User: The target is a DUF732 domain-containing protein, and the binder is an antibody Fv.

Target sequence: MKLIARTAAAAVLLSLPMTLAACGGGGSKPSKADAATGYAKIMQSKGISSSVANKVATCTLDKTYDKLSAKTLNAMKSGSSSSKGDAKDETTLKNATTTCATAAVKGS

Starting Fv: VH: EVQLVESGGGLVQPGGSLRLSCAASGYAIGLYTTHWVRQAPGKGLEWVGYNIAIIGNQNYNEKFKGRFTISSDKSKNTAYLQMNSLRAEDTAVYYCSRTDWYWPFDYWGQGTLVTVSS VL: DIQMTQSPSSLSASVGDRVTITCRASQAVSDWLAWYQQKPGKAPKLLIYSASTLQTGVPSRFSGSGSGTDFTLTISSLQPEDFATYYCQENYKAPFTFGQGTKVEIK

The predicted pose of the binder on its target:
């Protein structure tokens, strides 16, 4: 039996590492702007230009801020791939980031 | 079925140019990051760079700055590596590969050999 | 740039042995580390990503561990088809870098 590969459309950009955390000191939610700034830094660490990273990150947070956990938002704010988000947020974040990457190209 | 097929390798003189192609099937290259990785005979793997077609973003190993250009053509579902000012040390098998959300190289082509020699 | 150093450069082992390969990063890469297997004349094949996640279709005798700077690939019971060169690779930040490789030979 072979599992279906996770190759559905989404893999355009940097993922935030996720963990299956039961609870965990997500703390209070950062501002949308701080989370977007940090997420853009994570993308830039993978070689994405600052212009594209900022557009995609802003769009992503506009779509997801109210849906994402404090843990995930604080991992974004950190600006580092070493902070982990909550695994329950992975699908939401992956889908929004992909949608926003597509929109950024069309808008340019 | 996901497949990547490189082509365009061959023998070229120092200072010459060559364009490699990476034809993708089973997925749309615009939705993934396409990388080039090379391996000199008997040596390890070396990352060359990538193109993210959907956002028009390229990133290169600084070692190749100004000599190599990565691009894509979504209508042909094909990525390209343009190599200029080739040197003997550029002799290698050149692979294309893709990455997804976690950035592992999950599918690779078979490679195409570039030999730079007089 | 992050340097990835593998140990050992090569090893010989018998079928059934437990084989361990290590990889050290020059700076912390969290768990953004992958392992690849390459057989002669073939392209590399992804075994493990995110330090410890087994790629679909890879036998369960392969496992990965570690975080930060020190990582290990383990083959719990070596099989004849495991003769290959193994590479670690960080995808923490560009430029992405590979270890120099570990050649595993079957006695």
């Amino acid at each position: 039996m072979k599992l279906i590969a996770r190759t559905a459309a989404a893999a355009v950009l940097l993922s935030l590492p996720m963990t299956l955390a039961a609870c965990g000191g997500g703390g209070s939610k950062p501002s949308k702007a701080d989370a977007a700034t940090g997420y853009a830094k994570i993308m830039q660490s993978k070689g994405i230009s600052s212009s594209v990273a900022n557009k995609v990150a802003t769009c992503t947070l506009d779509k997801t801020y109210d849906k994402l956990s404090a843990k995930t938002l604080n991992a974004m704010k950190s600006g580092s791939s070493s902070s982990k988000g909550d695994a329950k947020d992975e699908t939401t974040l992956k889908n929004a980031t992909t949608t926003c990457a597509t929109a950024a190209v069309k808008g340019s | 079925e996901v497949q990547l097929v490189e082509s365009g390798g061959g023998l070229v003189q120092p200072g010459g140019s060559l364009r490699l192609s990476c034809a993708a099937s089973g997925y749309a290259i615009g939705l993934y990051t396409t990388h080039w990785v090379r391996q000199a005979p008997g040596k390890g793997l070396e990352w060359v760079g990538y193109n993210i077609a959907i956002i028009g973003n390229q990133n290169y190993n600084e070692k190749f700055k100004g000599r190599f250009t990565i691009s894509s053509d979504k209508s042909k579902n094909t990525a390209y590596l343009q190599m200029n000012s080739l040197r003997a040390e550029d002799t290698a098998v050149y692979y294309c590969s893709r990455t997804d959300w976690y950035w592992p190289f999950d599918y690779w082509g078979q490679g195409t050999l570039v030999t730079v020699s007089s | 740039d992050i340097q990835m150093t593998q140990s050992p450069s090569s090893l010989s082992a018998s079928v059934g042995d437990r084989v361990t390969i290590t990889c050290r990063a020059s700076q912390a890469v969290s768990d953004w580390l992958a392992w690849y297997q390459q057989k002669p004349g073939k392209a590399p094949k992804l075994l493990i990503y995110s330090a410890s996640t087994l790629q679909t279709g890879v036998p369960s005798r392969f496992s990965g561990s570690g975080s930060g700077t020190d990582f290990t690939l383990t083959i719990s019971s070596l099989q004849p088809e495991d003769f290959a060169t193994y590479y670690c690779q960080e995808n923490y930040k560009a430029p992405f870098t590979f270890g120099q490789g570990t050649k595993v030979e079957i006695k």

Where does the antibody sit?

Advisor: All structures and outcomes here are model predictions, so experiments might show different effects on binding. Numbering runs sequentially along each chain, with no antibody scheme. H: and L: mark heavy- and light-chain residues, and target residues have no prefix.

The site centers on S45 to S49. CDR-H2 hydrogen-bonds to the backbone there, while CDR-L3 surrounds K46. CDR-H3 reaches the largely hydrophobic stretch from L13 to S15, as well as E90 and K94, and CDR-L1 lies against S81, S82 and K84.

User: What does H:T33→I do?

Advisor: It underperforms the starting design in silico. The threonine, in CDR-H1, only grazes A11, and with isoleucine the model finds no reliable binding arrangement. A larger branched side chain may fit poorly here, but so faint a contact does not explain the result. Threonine stays.

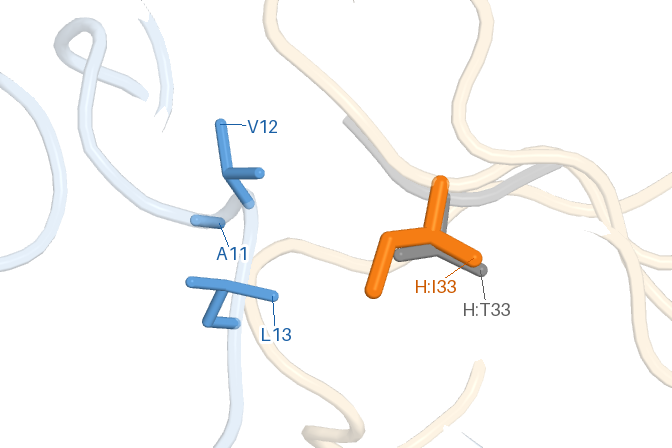
H:T33→I on the earlier pose near A11, V12 and L13, with the old side chain gray, the new one orange and target residues blue. The close-ups each come from a single predicted structure, whose polar contacts are dashed; the description keeps to bonds found in a majority of the models.

User: And H:L31→V?

Advisor: The modelled interface is essentially unchanged. This CDR-H1 leucine brushes A11 and V12, and the shorter valine brushes only V12. Trimming a hydrophobic side chain at the rim probably costs little because little of it is buried. The mutation is not kept.

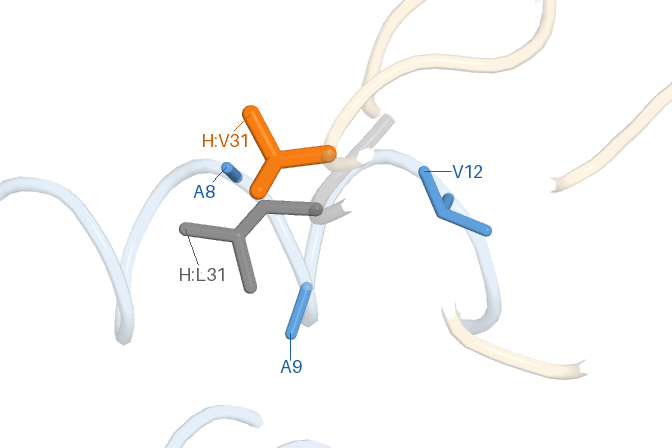
H:L31→V beside A8, A9 and V12.

User: What about H:Y102→M/L:Y92→V/L:A94→S/L:F96→K?

Advisor: This design is far less likely to bind, by the model, and is dropped. Originally, H:Y102 in CDR-H3 hydrogen-bonds to E90, which methionine cannot do in the same way. In CDR-L3, L:Y92 bonds to K46 through its backbone, while L:A94 and L:F96 rest against that lysine. The variant has no dependable pose. Placing a positive charge beside K46 is a plausible problem, though no single mutation can be blamed.

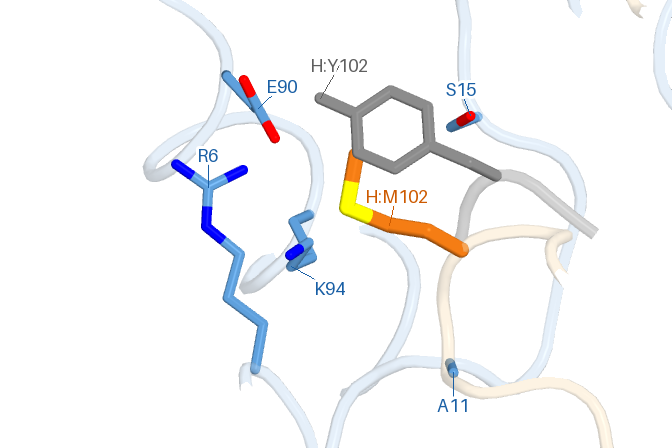
H:Y102→M on the earlier pose, with R6, A11, S15, E90 and K94.

User: How does H:W101→Y/L:A94→W fare?

Advisor: The modelled interaction gets much weaker, so neither mutation is kept. H:W101, in CDR-H3, lies against L14, S15, K94 and T97. L:A94 sits close enough to the target to share a backbone hydrogen bond with S45. The model cannot place the variant with confidence. Tyrosine offers less surface than tryptophan, and a bulky ring at L:94 may push the backbones apart, but these effects are not separated.

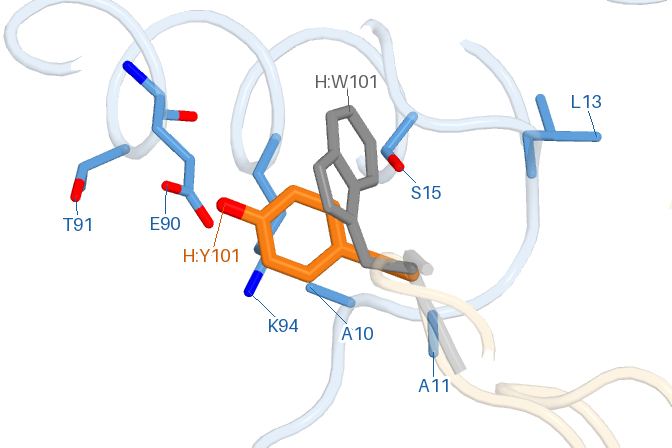
H:W101→Y on the earlier pose, among residues including L13, S15 and K94.

User: What happens with H:R98→F/L:Y92→I?

Advisor: The pair is computed to be strongly unfavorable and is discarded. H:R98 has no lasting target contact, but it lies at the base of CDR-H3, where arginine often supports the loop's shape. L:Y92 rests on S81 and hydrogen-bonds to S80, and isoleucine replaces its flat ring with a branched chain. No clear pose emerges, and either change could be responsible.

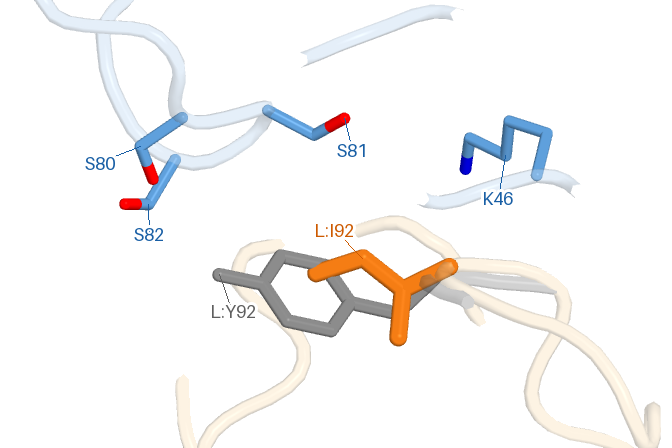
L:Y92→I on the earlier pose, with K46, S80, S81 and S82.

User: And L:Y92→F?

Advisor: The modelled interface improves, making this the best design so far. Phenylalanine keeps the backbone bond to K46 and the contact with S81, but gives up the hydrogen bond to S80. That bond is evidently dispensable, perhaps because it barely repays the cost of stripping water from the hydroxyl. The pose also shifts, so the gain may not be purely local.

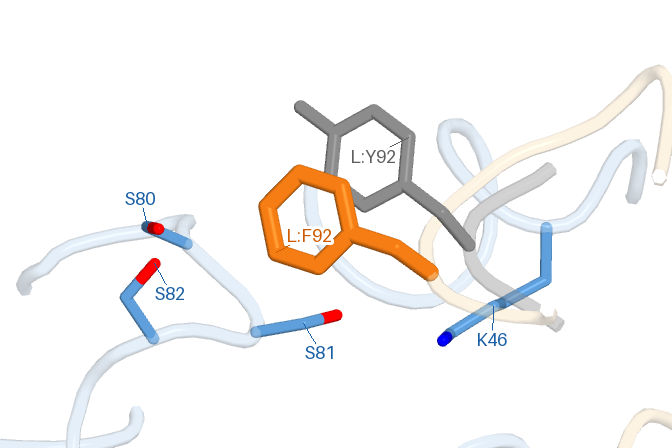
L:Y92→F beside K46, S80, S81 and S82.

User: What does H:Y102→K do on that background?

Advisor: It is less likely to bind than the best design so far, by the model. The tyrosine now lies against K46, whereas lysine forms a salt bridge with E90. The pose moves: H:W101 gains contact with E90 but leaves A101, and H:W103 meets K46. An exposed salt bridge competes with water and may not make up for the lost aromatic packing. Tyrosine is retained.

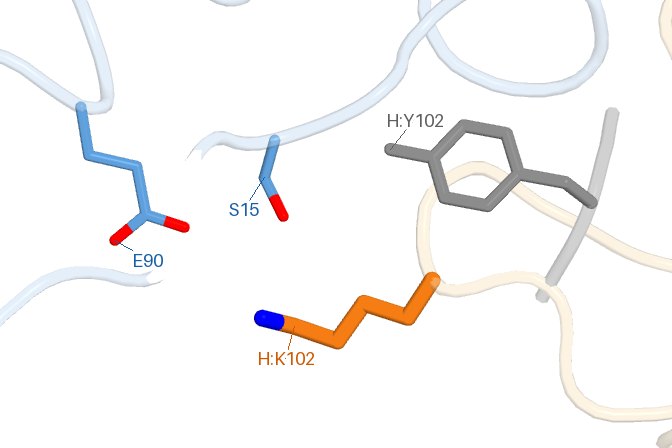
H:Y102→K near S15 and E90, with the old binder laid onto the new pose.

User: What about H:D100→Y/L:W32→T/L:F92→V/L:A94→R?

Advisor: The modelled interface deteriorates sharply, and the set is dropped. H:D100, in CDR-H3, touches V12. L:W32, in CDR-L1, covers K46 and S81 and hydrogen-bonds to the S81 backbone, and L:F92 and L:A94 also engage the K46 region. The variant has no trustworthy pose. Removing aromatic rings while adding arginine near the lysine probably undermines this patch, though the individual contributions are unknown.

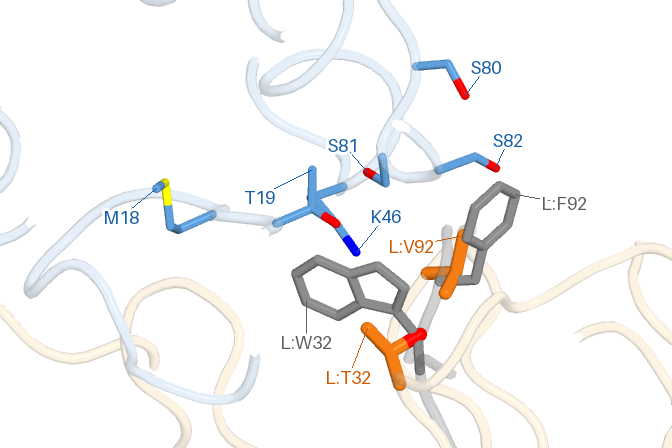
L:W32→T/L:F92→V on the earlier pose, near residues including K46, S80 and S81.

User: How does H:Y32→N/H:N57→R/L:S30→R/L:F92→Y compare?

Advisor: It underperforms by a wide margin in silico and is not adopted. H:Y32 has no persistent contact at this stage, L:S30 touches S82, and L:F92→Y undoes the earlier gain. H:N57, in CDR-H2, hydrogen-bonds to the backbone of G47 and S49 and leans on I48. The model settles on no pose for the variant. Arginine is unlikely to reproduce that short amide's geometry, but it is only one suspect.

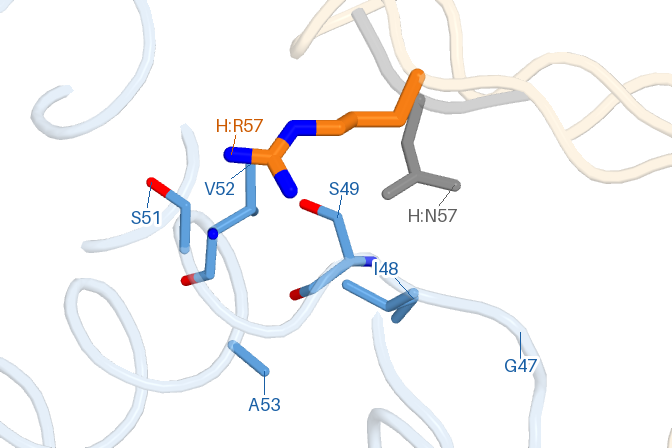
H:N57→R on the earlier pose, near residues including G47, I48 and S49.

User: And H:D100→F/L:F92→S?

Advisor: Together they make the modelled interaction far weaker, so both are left behind. The aspartate beside V12 becomes a large ring, while serine removes the ring resting on S81. With no credible pose for the variant, crowding at one position and lost packing at the other both remain possible.

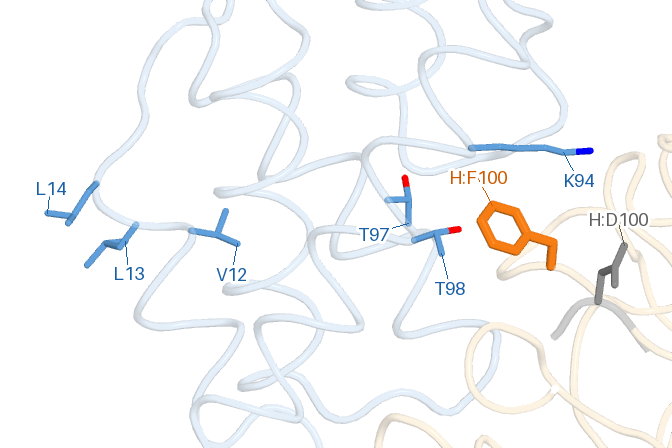
H:D100→F on the earlier pose, near residues including V12, L13 and K94.

User: What comes of H:Y50→S/H:D100→L/L:S50→Y/L:A94→V?

Advisor: This combination is computed to be highly unfavorable and is set aside. H:Y50, in CDR-H2, lies over G47 and hydrogen-bonds to the backbone of K46 and G47, which serine is probably too short to reach. The other mutations add bulk: at H:100 by V12, at L:50 in CDR-L2 near A9, and at L:94 by S45 and K46. The variant's placement is too uncertain to tell which matters.

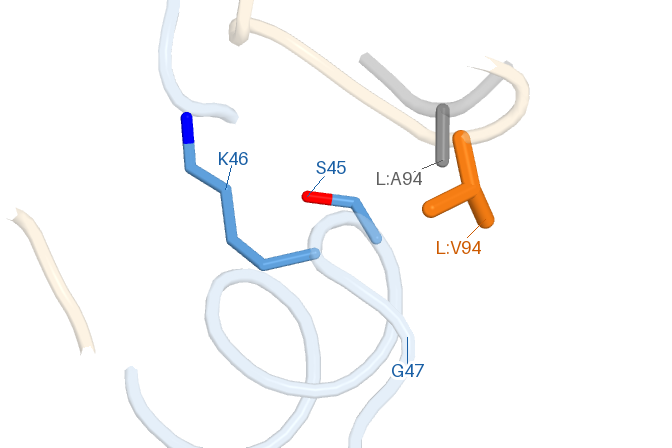
L:A94→V on the earlier pose, with S45, K46 and G47.

User: What does H:D100→Y do alone?

Advisor: The modelled interface deteriorates, so aspartate stays. Tyrosine gives up the contact with V12 and only skims K94. The pose shifts, and H:W101 loses its hold on A101. The ring may be too large to settle here. The drop is smaller than when this mutation came with the light-chain changes, suggesting that those did further harm.

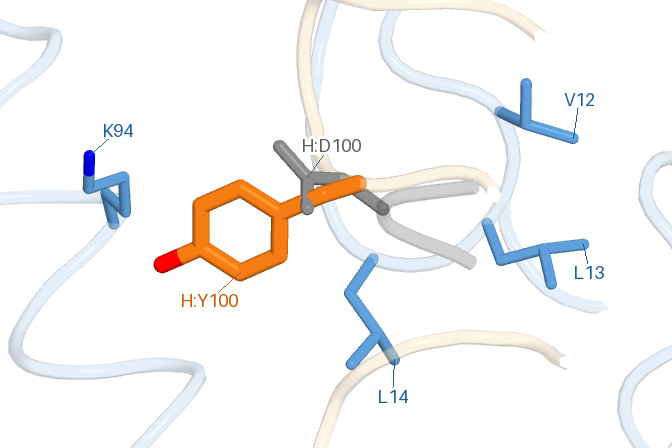
H:D100→Y with V12, L13, L14 and K94.

User: And H:N59→S?

Advisor: It performs about the same in silico. This CDR-H2 asparagine touches G47 and hydrogen-bonds to its backbone, while serine keeps only the touch. The bond seems to add little, perhaps because H:Y50 and H:N57 also hold G47. The mutation is not carried forward.

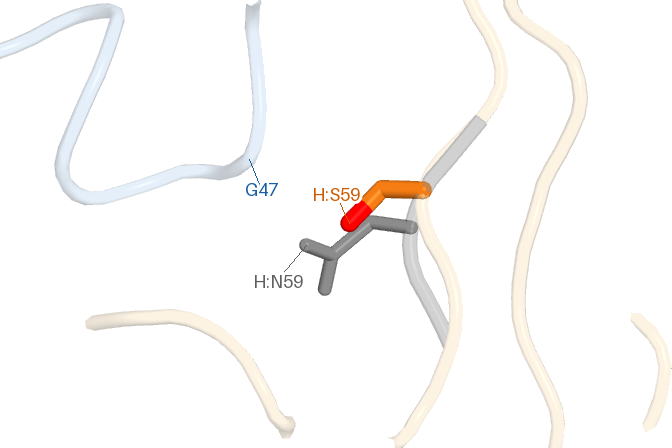
H:N59→S beside G47.

User: What about H:L31→Y/L:S50→T?

Advisor: This design is more likely to bind, by the model, and becomes the best design so far. At H:31, neither leucine nor tyrosine makes a steady target contact. At L:50, a faint contact with A9 gives way to an equally faint one with V12. Threonine's extra methyl could suit that hydrophobic neighbor, but the contacts do not account for the gain, and neither mutation can be credited alone.

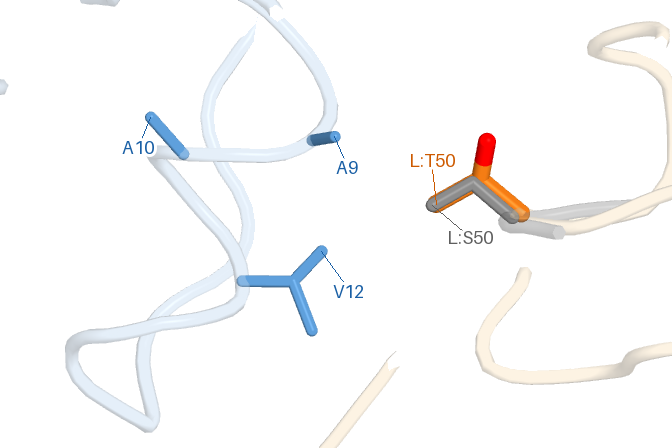
L:S50→T near A9, A10 and V12.

User: How does H:T33→P/H:I52→F/H:D100→V/H:W101→E fare?

Advisor: It outperforms the best design so far in silico, and the whole set is kept. The pose shifts. H:P33 rests on V12, where threonine had no steady contact. In CDR-H2, H:I52 touched I48, whereas H:F52 spreads across A10, V12 and L13.

Going into this design, H:D100 touches L13 and forms a salt bridge with K94. Valine merely grazes V12, but H:E101 takes over the salt bridge and touches A11, replacing tryptophan's contacts with T97 and A101.

Elsewhere, H:Y31 now meets A9 and shares a backbone bond with A10, and H:I55 reaches L13. H:Y102 leaves K46 and I48, and L:F92 leaves S81. The gain plausibly comes from covering the hydrophobic stretch while keeping an acid beside K94, though no mutation is tested alone.

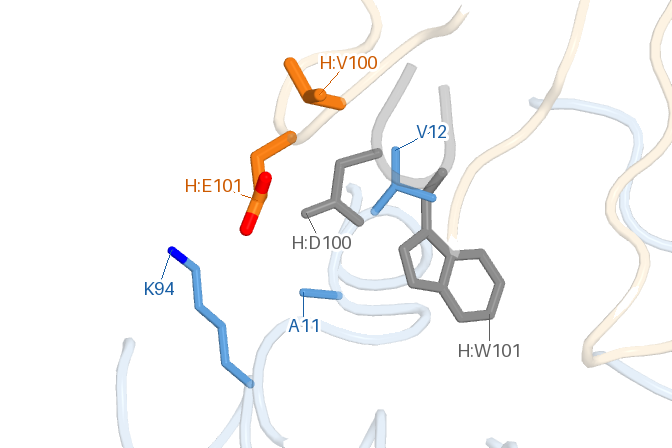
H:D100→V/H:W101→E with A11, V12 and K94, the old binder laid onto the new pose.

User: Which design is best overall?

Advisor: That last one. It carries H:L31→Y/H:T33→P/H:I52→F/H:D100→V/H:W101→E/L:S50→T/L:Y92→F. It is far more likely to bind than the starting design, by the model, and its interface is predicted with confidence.

Final Fv: VH: EVQLVESGGGLVQPGGSLRLSCAASGYAIGYYPTHWVRQAPGKGLEWVGYNFAIIGNQNYNEKFKGRFTISSDKSKNTAYLQMNSLRAEDTAVYYCSRTVEYWPFDYWGQGTLVTVSS VL: DIQMTQSPSSLSASVGDRVTITCRASQAVSDWLAWYQQKPGKAPKLLIYTASTLQTGVPSRFSGSGSGTDFTLTISSLQPEDFATYYCQENFKAPFTFGQGTKVEIK

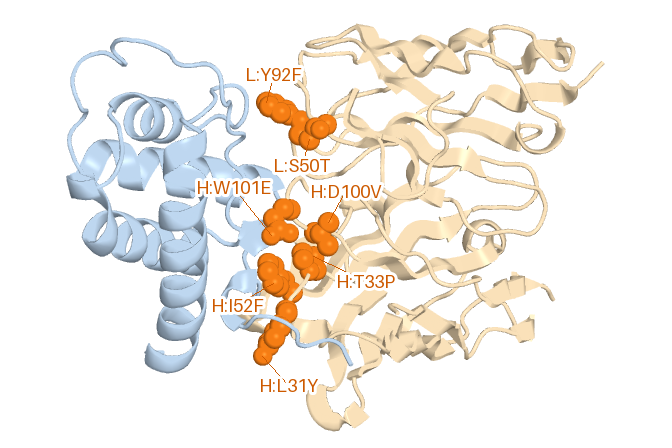
The whole final complex, with the target pale blue, the binder pale orange and side chains that differ from the start as orange spheres.

User: What does this target want from a binder?

Advisor: The predictions favor a firm grip on S45 to S49. H:Y50 and H:N57 supply side-chain hydrogen bonds to the target backbone, with H:59 accepting either asparagine or serine. The backbone of L:N91, L:F92 and L:A94 adds further bonds, and the rings of L:W32, L:F96 and H:W103 surround K46. At L:92, phenylalanine is favored over tyrosine.

They also favor nonpolar cover for A9 to L13, from H:Y31, H:P33, H:F52 and H:I55, and acids facing the outer lysines: H:E101 at K94 and L:D31 at K84.

Isoleucine at H:33, tyrosine at H:100 and lysine at H:102 are each disfavored on their own. More tentatively, since the evidence comes from combined mutations, the predictions argue against enlarging L:A94, removing the rings at H:50, L:32, L:92 or L:96, or placing positive charge beside K46.